# Reading the interface of a minibinder for a DUF3107 family protein

Target, a DUF3107 family protein from an Actinomycetes bacterium: MATKKSAETSRIEIRVSVTDSAREIVLESDTTRDEIIAAMNVAMNENSPLILTDHRGRQVIIPASKIGFVEITPPTERKVGFATL

Starting binder, 92 residues: SEAARARRRALAEEVVRLYDEAGIGFLEGVSADEFVDMLESMSRRSLRRFRELTREQRRAVRRRRGSREDRELEERYAVLEELLDEALRARQ

Folding the sequences together gives this model.
């Protein structure tokens, strides 16, 4: 049980919509929800790219102007983003 | 200058190509010209932060001493780091 807990705290699914496109970018990341929110705030406030790293260390770079929305799905069934409330 | 921007565009074309080969969906729908425009619109502080993140990821991948895939990932970061270095130089 303990060896699987890292997936609940560090392995999340991030879904990013790209404006003017039907494409969605889906990645699994070992970062935390709070770190992703902070990265989103920096990207939007500074008009700099959103830079996400997947669980393999691959970097996804999304220009701020192309971000439609970001959905964060926690590893447990009951963890959801507060924006849904 | 136009020559410096052309150099950055060539690096951006390489970055886009290498990331497309990885198949992770990075920069889909973003041309090399759009990527250069994005870098030009960023503050010097944001560019430095982007370069720092890239250097950190490059070091992390290098420490894995891994597969061919890991070596290819490091190569992408090296090209991106060079591009970011050029973008910062253009701000001086």
């Amino acid at each position: 049980m303990a060896t699987k807990k890292s997936a609940e705290t560090s392995r999340i699914e991030i879904r990013v919509s790209v404006t003017d496109s039907a494409r969605e970018i889906v990645l699994e990341s070992d970062t935390t929800r709070d770190e992703i929110i902070a990265a989103m705030n920096v990207a939007m406030n500074e008009n700099s790219p959103l830079i996400l790293t997947d669980h393999r260390g691959r970097q996804v770079i999304i220009p701020a102007s192309k971000i439609g929305f970001v959905e964060i799905t926690p590893p447990t069934e009951r963890k959801v983003g507060f924006a849904t409330l | 200058s136009e020559a410096a921007r052309a150099r950055r565009r060539a690096l951006a074309e390489e970055v886009v190509r290498l990331y497309d080969e990885a198949g992770i969906g990075f920069l889909e729908g973003v041309s090399a010209d759009e990527f250069v425009d994005m870098l030009e619109s960023m503050s010097r502080r944001s560019l430095r932060r982007f370069r720092e993140l890239t250097r950190e990821q490059r070091r992390a991948v290098r420490r894995r001493r891994g597969s061919r895939e890991d070596r290819e990932l490091e190569e992408r970061y090296a090209v991106l780091e060079e591009l970011l270095d050029e973008a910062l130089r253009a701000r001086q």

The site centers on the target strand running from Gly57 to Ile62, with Pro49, Ile51 and Pro63 nearby and charged residues such as Arg23, Glu46 and Arg56 around it. All structures and binding outcomes here are computed, and none has been measured. Each step changes the incumbent, meaning the best binder so far.

## Step 1: Phe26

Glycine goes in place of Phe26, a binder loop residue resting on target Val60. The predicted effect on binding is favorable, and this becomes the incumbent. Gly26 only grazes the target around Ile25, Ile61 and Ile62. Losing the ring may let the loop settle against the strand.

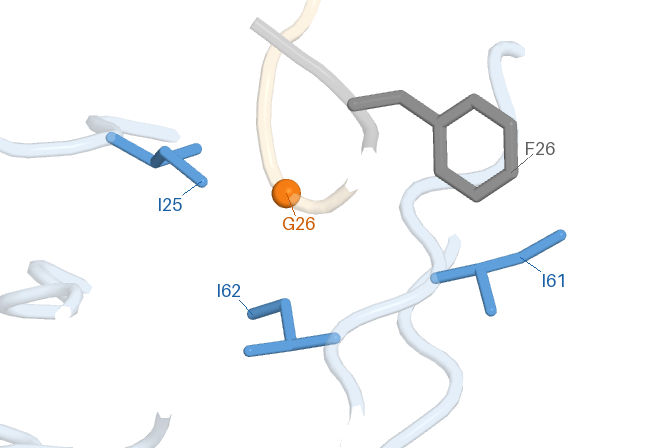
Glycine in place of Phe26, with the old binder laid onto the new pose: old side chain gray, new residue orange, and target Ile25, Ile61 and Ile62 blue. In every panel, a dashed line is a polar contact in that particular model; the text goes by what most predictions agree on, which may be fewer bonds.

## Step 2: Tyr19

Next is isoleucine in place of Tyr19, which reaches from helix 1 to hydrogen-bond with target Gln59 and pack against Ile61. Basically, this pushes predicted binding downward, so tyrosine stays. Isoleucine scarcely meets Ile61, probably for lack of reach, and has no hydroxyl for Gln59.

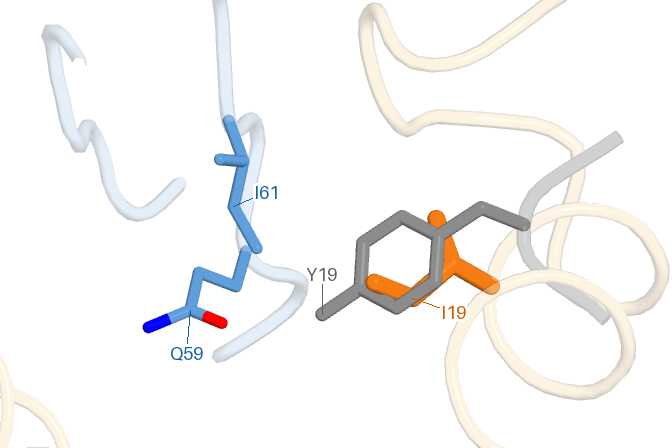
Isoleucine in place of Tyr19, with target Gln59 and Ile61.

## Step 3: Arg76

Leucine goes in place of Arg76, in helix 4, which has no steady target contact. The modelled complex appears far more stable than the incumbent's, and the change is kept. Leu76 has no steady contact either, so the effect is presumably indirect. Binder Tyr19 switches to the backbone of target Gln59 and binder Thr54 gains a hydrogen bond to Gln59, though binder Glu69 loses its salt bridge to target Arg58.

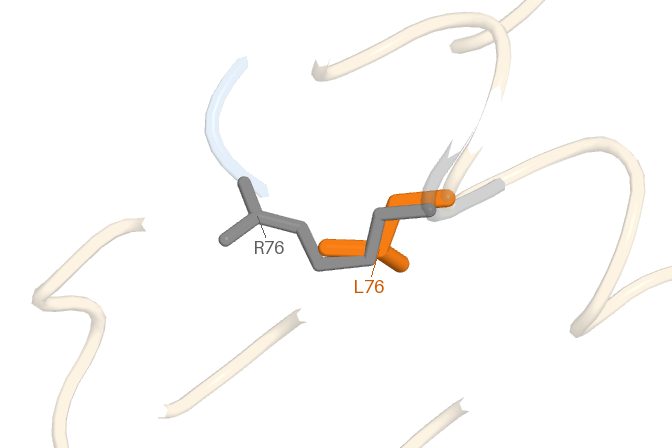
Leucine in place of Arg76, with no target residue close enough to draw.

## Step 4: Val16

Leucine goes in place of Val16, a helix 1 residue without lasting target contact. Predicted binding is about the same, and the incumbent stands. Leucine also stays off the target, which likely explains the indifference.

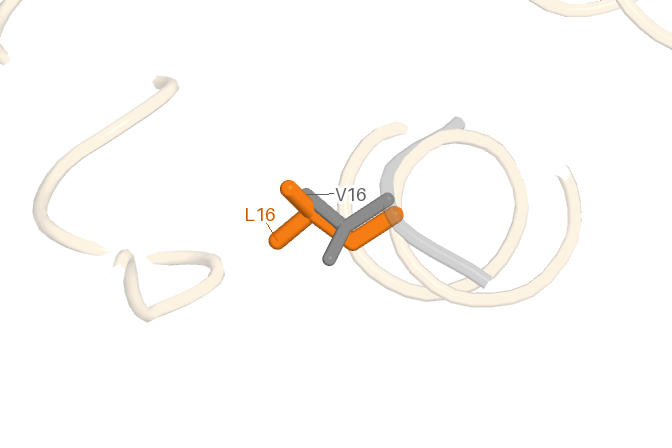
Leucine in place of Val16, with no target residue near enough to show.

## Step 5: Ile24 and Leu27

This step puts methionine in place of Ile24 and lysine in place of Leu27. The original loop residues cover target Arg58 and Val60, and Ile61 and Pro63, respectively. The computed verdict is strongly unfavorable, and both are dropped. No reliable binding pose emerges. A charge on that nonpolar patch is a plausible cause, but the two changes cannot be separated.

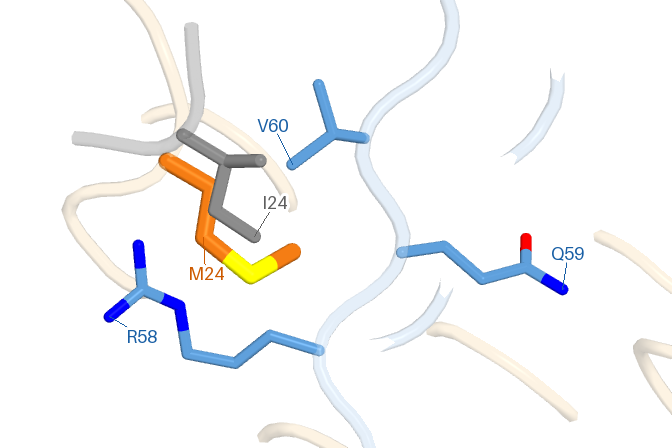
Methionine in place of Ile24, with target Arg58, Gln59 and Val60.

## Step 6: Leu27

Now valine goes in place of Leu27, the binder's contact with target Ile61 and Pro63. This pushes predicted binding sharply downward, so leucine remains. Valine only brushes Ile61, and binder Ile24 leaves target Val60. New backbone hydrogen bonds from the loop do not compensate, suggesting that leucine's reach matters.

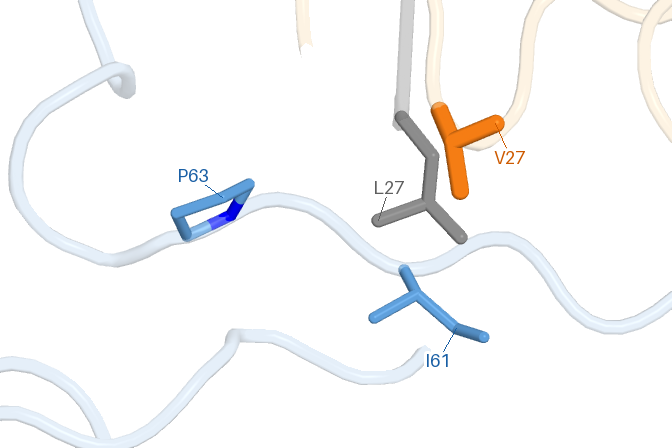
Valine in place of Leu27, with target Ile61 and Pro63.

## Step 7: Leu27

Glutamate goes in place of Leu27, over the same target Ile61 and Pro63. The modelled complex appears much less stable, and the incumbent holds. The binder has no dependable pose, likely because a carboxylate is costly to bury against hydrocarbon.

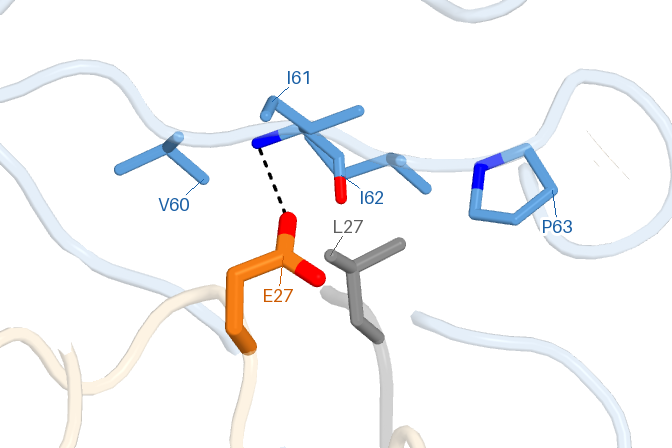
Glutamate in place of Leu27, with target Val60 through Pro63.

## Step 8: Gln57 and Leu80

Phenylalanine goes in place of binder Gln57, which leans from helix 3 onto target Thr53, and arginine in place of Leu80, which skims target Gln59 and Ile61 from helix 4. Predicted binding is far weaker, and neither is kept. With no trustworthy pose, the added bulk and added charge both remain suspects.

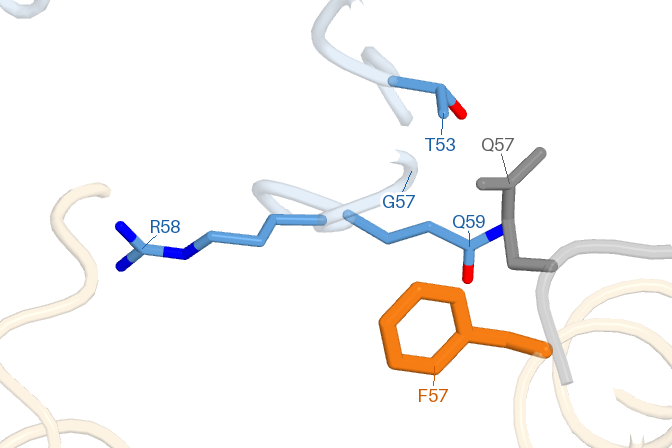
Phenylalanine in place of binder Gln57, with target Thr53, Gly57, Arg58 and Gln59.

## Step 9: Tyr19 and Glu28

Here we have histidine in place of Tyr19 and aspartate in place of Glu28. Tyr19 bonds to the backbone of target Gln59 and packs against Gln59 and Ile61, while Glu28 hardly reaches target Ser21 and Lys66. The predicted effect is unfavorable, so the pair is discarded. Asp28 forms a salt bridge with target Arg23, but His19 makes only glancing contact. Losing tyrosine's grip may outweigh the bridge, though neither change is isolated.

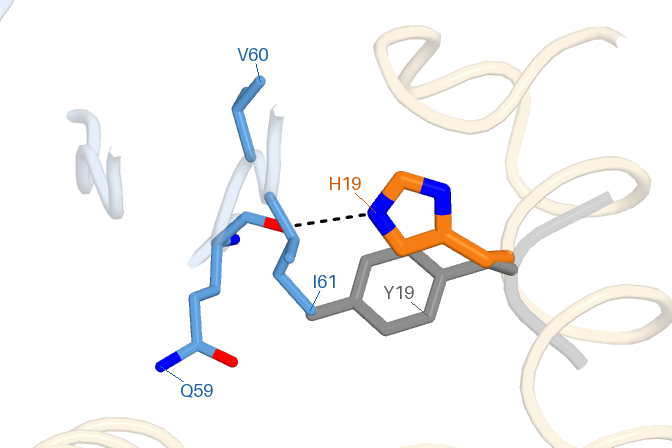
Histidine in place of Tyr19, with target Gln59, Val60 and Ile61.

## Step 10: Leu80

Tryptophan goes in place of Leu80, which lightly touches target Gln59 and Ile61. Basically, predicted binding drops a long way, and leucine stays. Trp80 does pack against Ile61, but binder Leu53 comes off target Ile51. The large ring may wedge the neighboring surfaces apart.

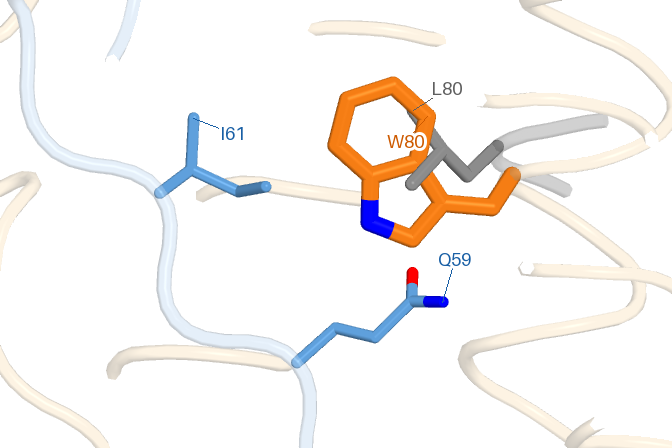
Tryptophan in place of Leu80, with target Gln59 and Ile61.

## Step 11: Phe50

Arginine goes in place of Phe50, whose ring on helix 3 covers target Pro49, Ile51 and Ile61. The modelled complex appears less stable, so the change is rejected. Arg50 keeps Ile51 and hydrogen-bonds to Gln59 but gives up Pro49 and Ile61, while binder Leu27 and Leu53 also lose packing. A polar bond seems a poor trade for that hydrophobic cover.

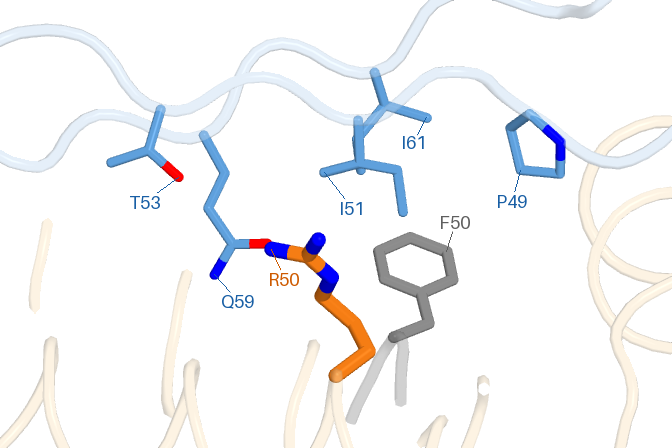
Arginine in place of Phe50, with target Pro49, Ile51, Thr53, Gln59 and Ile61.

## Step 12: Gly26

Methionine goes in place of Gly26, which lies lightly along target Ile25, Ile61 through Pro63, and Lys66. Binding is predicted to be much weaker, and glycine is retained. Met26 grazes only Ile61, and binder Ile24 loses target Val60. As with phenylalanine, a side chain here probably keeps the loop from seating well.

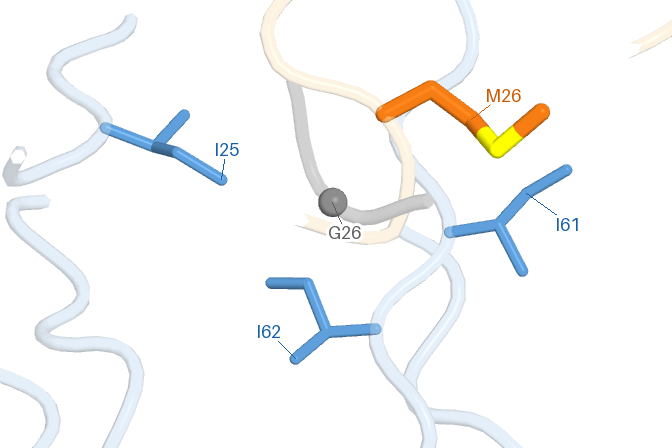
Methionine in place of Gly26, with target Ile25, Ile61 and Ile62.

## Step 13: Gly25 and Glu72

Proline goes in place of Gly25, a loop residue in faint contact with target Ile25, Val60 and Ile61, and methionine in place of Glu72, which has no steady contact from helix 4. The computed call is favorable, making this the incumbent. Pro25 packs against target Ile25, Met72 stays off the target, and binder Glu69 regains its bridge to target Arg58. Proline may also stiffen the loop, but the credit belongs to the pair.

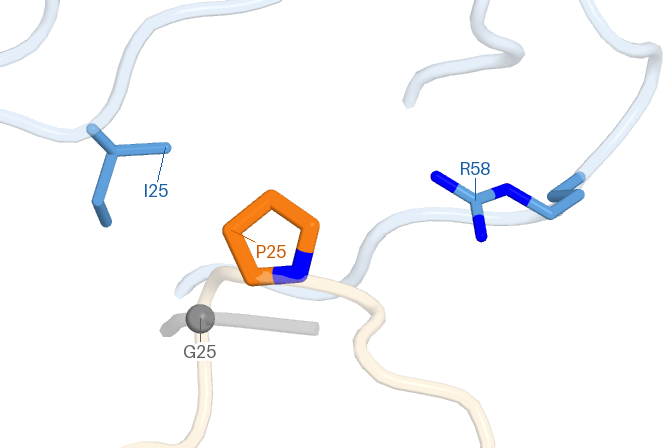
Proline in place of Gly25, with target Ile25 and Arg58.

## Step 14: Tyr19 and Glu40

Lysine goes in place of Tyr19, the partner of target Gln59 and Ile61, along with aspartate in place of Glu40, which sits off the interface in helix 2. Together they push predicted binding downward and are dropped. Lys19 keeps both contacts, and Asp40 makes none. However, binder Ala22 loses its backbone bond to target Arg58, and binder Phe50 leaves target Pro49, hinting at a shifted fit.

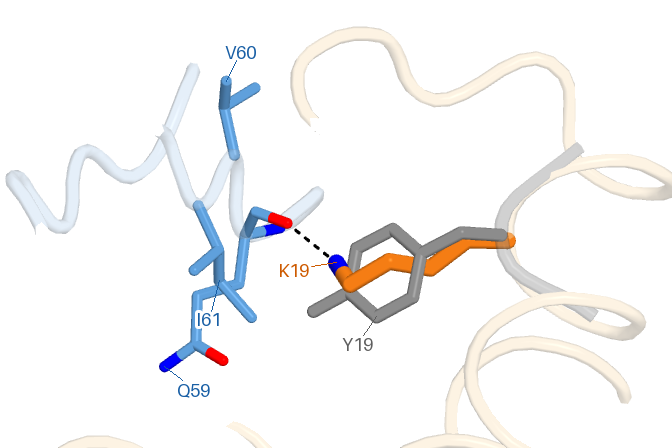
Lysine in place of Tyr19, with target Gln59, Val60 and Ile61.

## Step 15: Tyr19

This time lysine in place of Tyr19 comes alone, again facing target Gln59 and Ile61. The modelled complex appears less stable, so tyrosine stays. Lysine preserves the local contacts, yet the same Ala22 and Phe50 contacts vanish, so it is enough to cause a loss. A rigid ring may brace the interface better than a flexible chain.

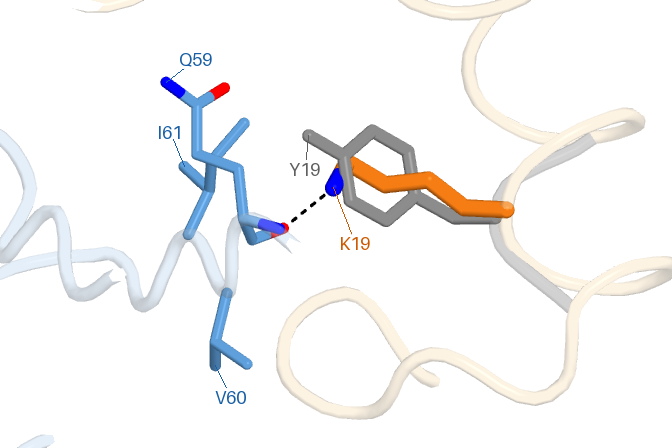
Lysine alone in place of Tyr19, with target Gln59, Val60 and Ile61.

## Step 16: Gly26 and Leu73

Alanine goes in place of Gly26, which skims the target strand, and isoleucine in place of Leu73, which rests on target Arg58 from helix 4. Predicted binding is far weaker, and the incumbent stands. Ile73 keeps Arg58 and Ala26 meets target Val60, but binder Ala22, Ile24 and Leu27 each lose a contact. Even a methyl may disturb this loop, although isoleucine could share the blame.

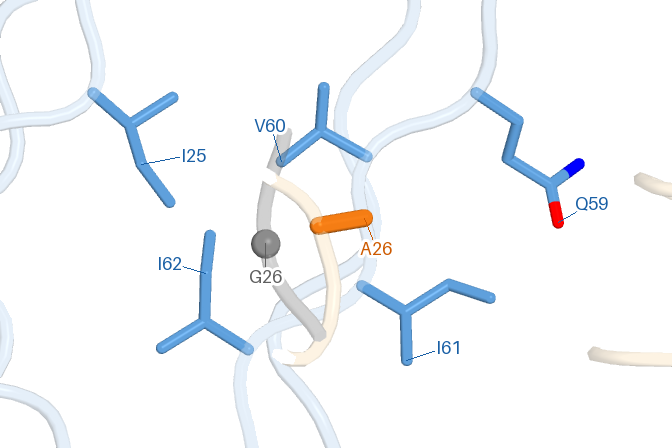
Alanine in place of Gly26, with target Ile25 and Gln59 through Ile62.

## Step 17: Leu80

Glutamine goes in place of Leu80, on the fringe of target Gln59 and Ile61. The predicted effect is essentially neutral, so leucine remains. Gln80 hydrogen-bonds to target Gln59, but binder Thr54 loses its own bond there, which looks like an even trade.

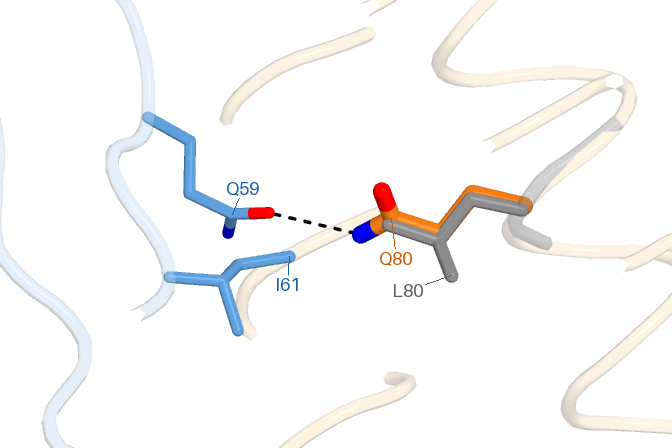
Glutamine in place of Leu80, with target Gln59 and Ile61.

## The resulting binder and what the target wants

The best design comes from step 13 and carries Pro25, Gly26, Met72 and Leu76. It is predicted to bind far better than the start, with a confidently modelled interface.

Final sequence: SEAARARRRALAEEVVRLYDEAGIPGLEGVSADEFVDMLESMSRRSLRRFRELTREQRRAVRRRRGSREDRMLEELYAVLEELLDEALRARQ

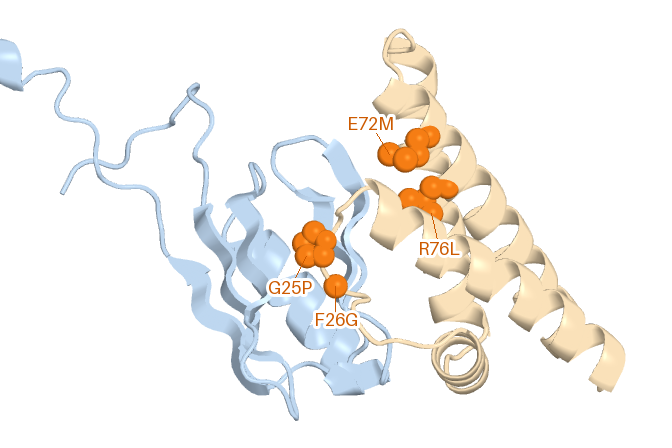
The final complex, with the target pale blue, the binder pale orange and side chains that differ from the start as orange spheres.

The predictions favor hydrophobic cover around target Ile61: leucine at binder position 27, phenylalanine at 50, and tyrosine at 19, which also bonds to the backbone of target Gln59. They favor glycine at 26, apparently so the loop can lie close to the strand. Leucine is preferred over arginine at 76 despite making no steady contact, and Pro25 with Met72 helps as a pair.

In the final model, binder Met38 and Met42 extend the nonpolar cover over target Pro49. Binder Glu28 pairs with target Arg23, Arg45 with target Glu46, and Glu69 with target Arg56 and Arg58, though none of these bridges is tested alone.

The predictions argue against charged or shorter side chains at binder positions 19 and 27, arginine at 50, bulk at 26, and tryptophan at 80, where glutamine is tolerated. A new contact is worth little here if it loosens the packing around it.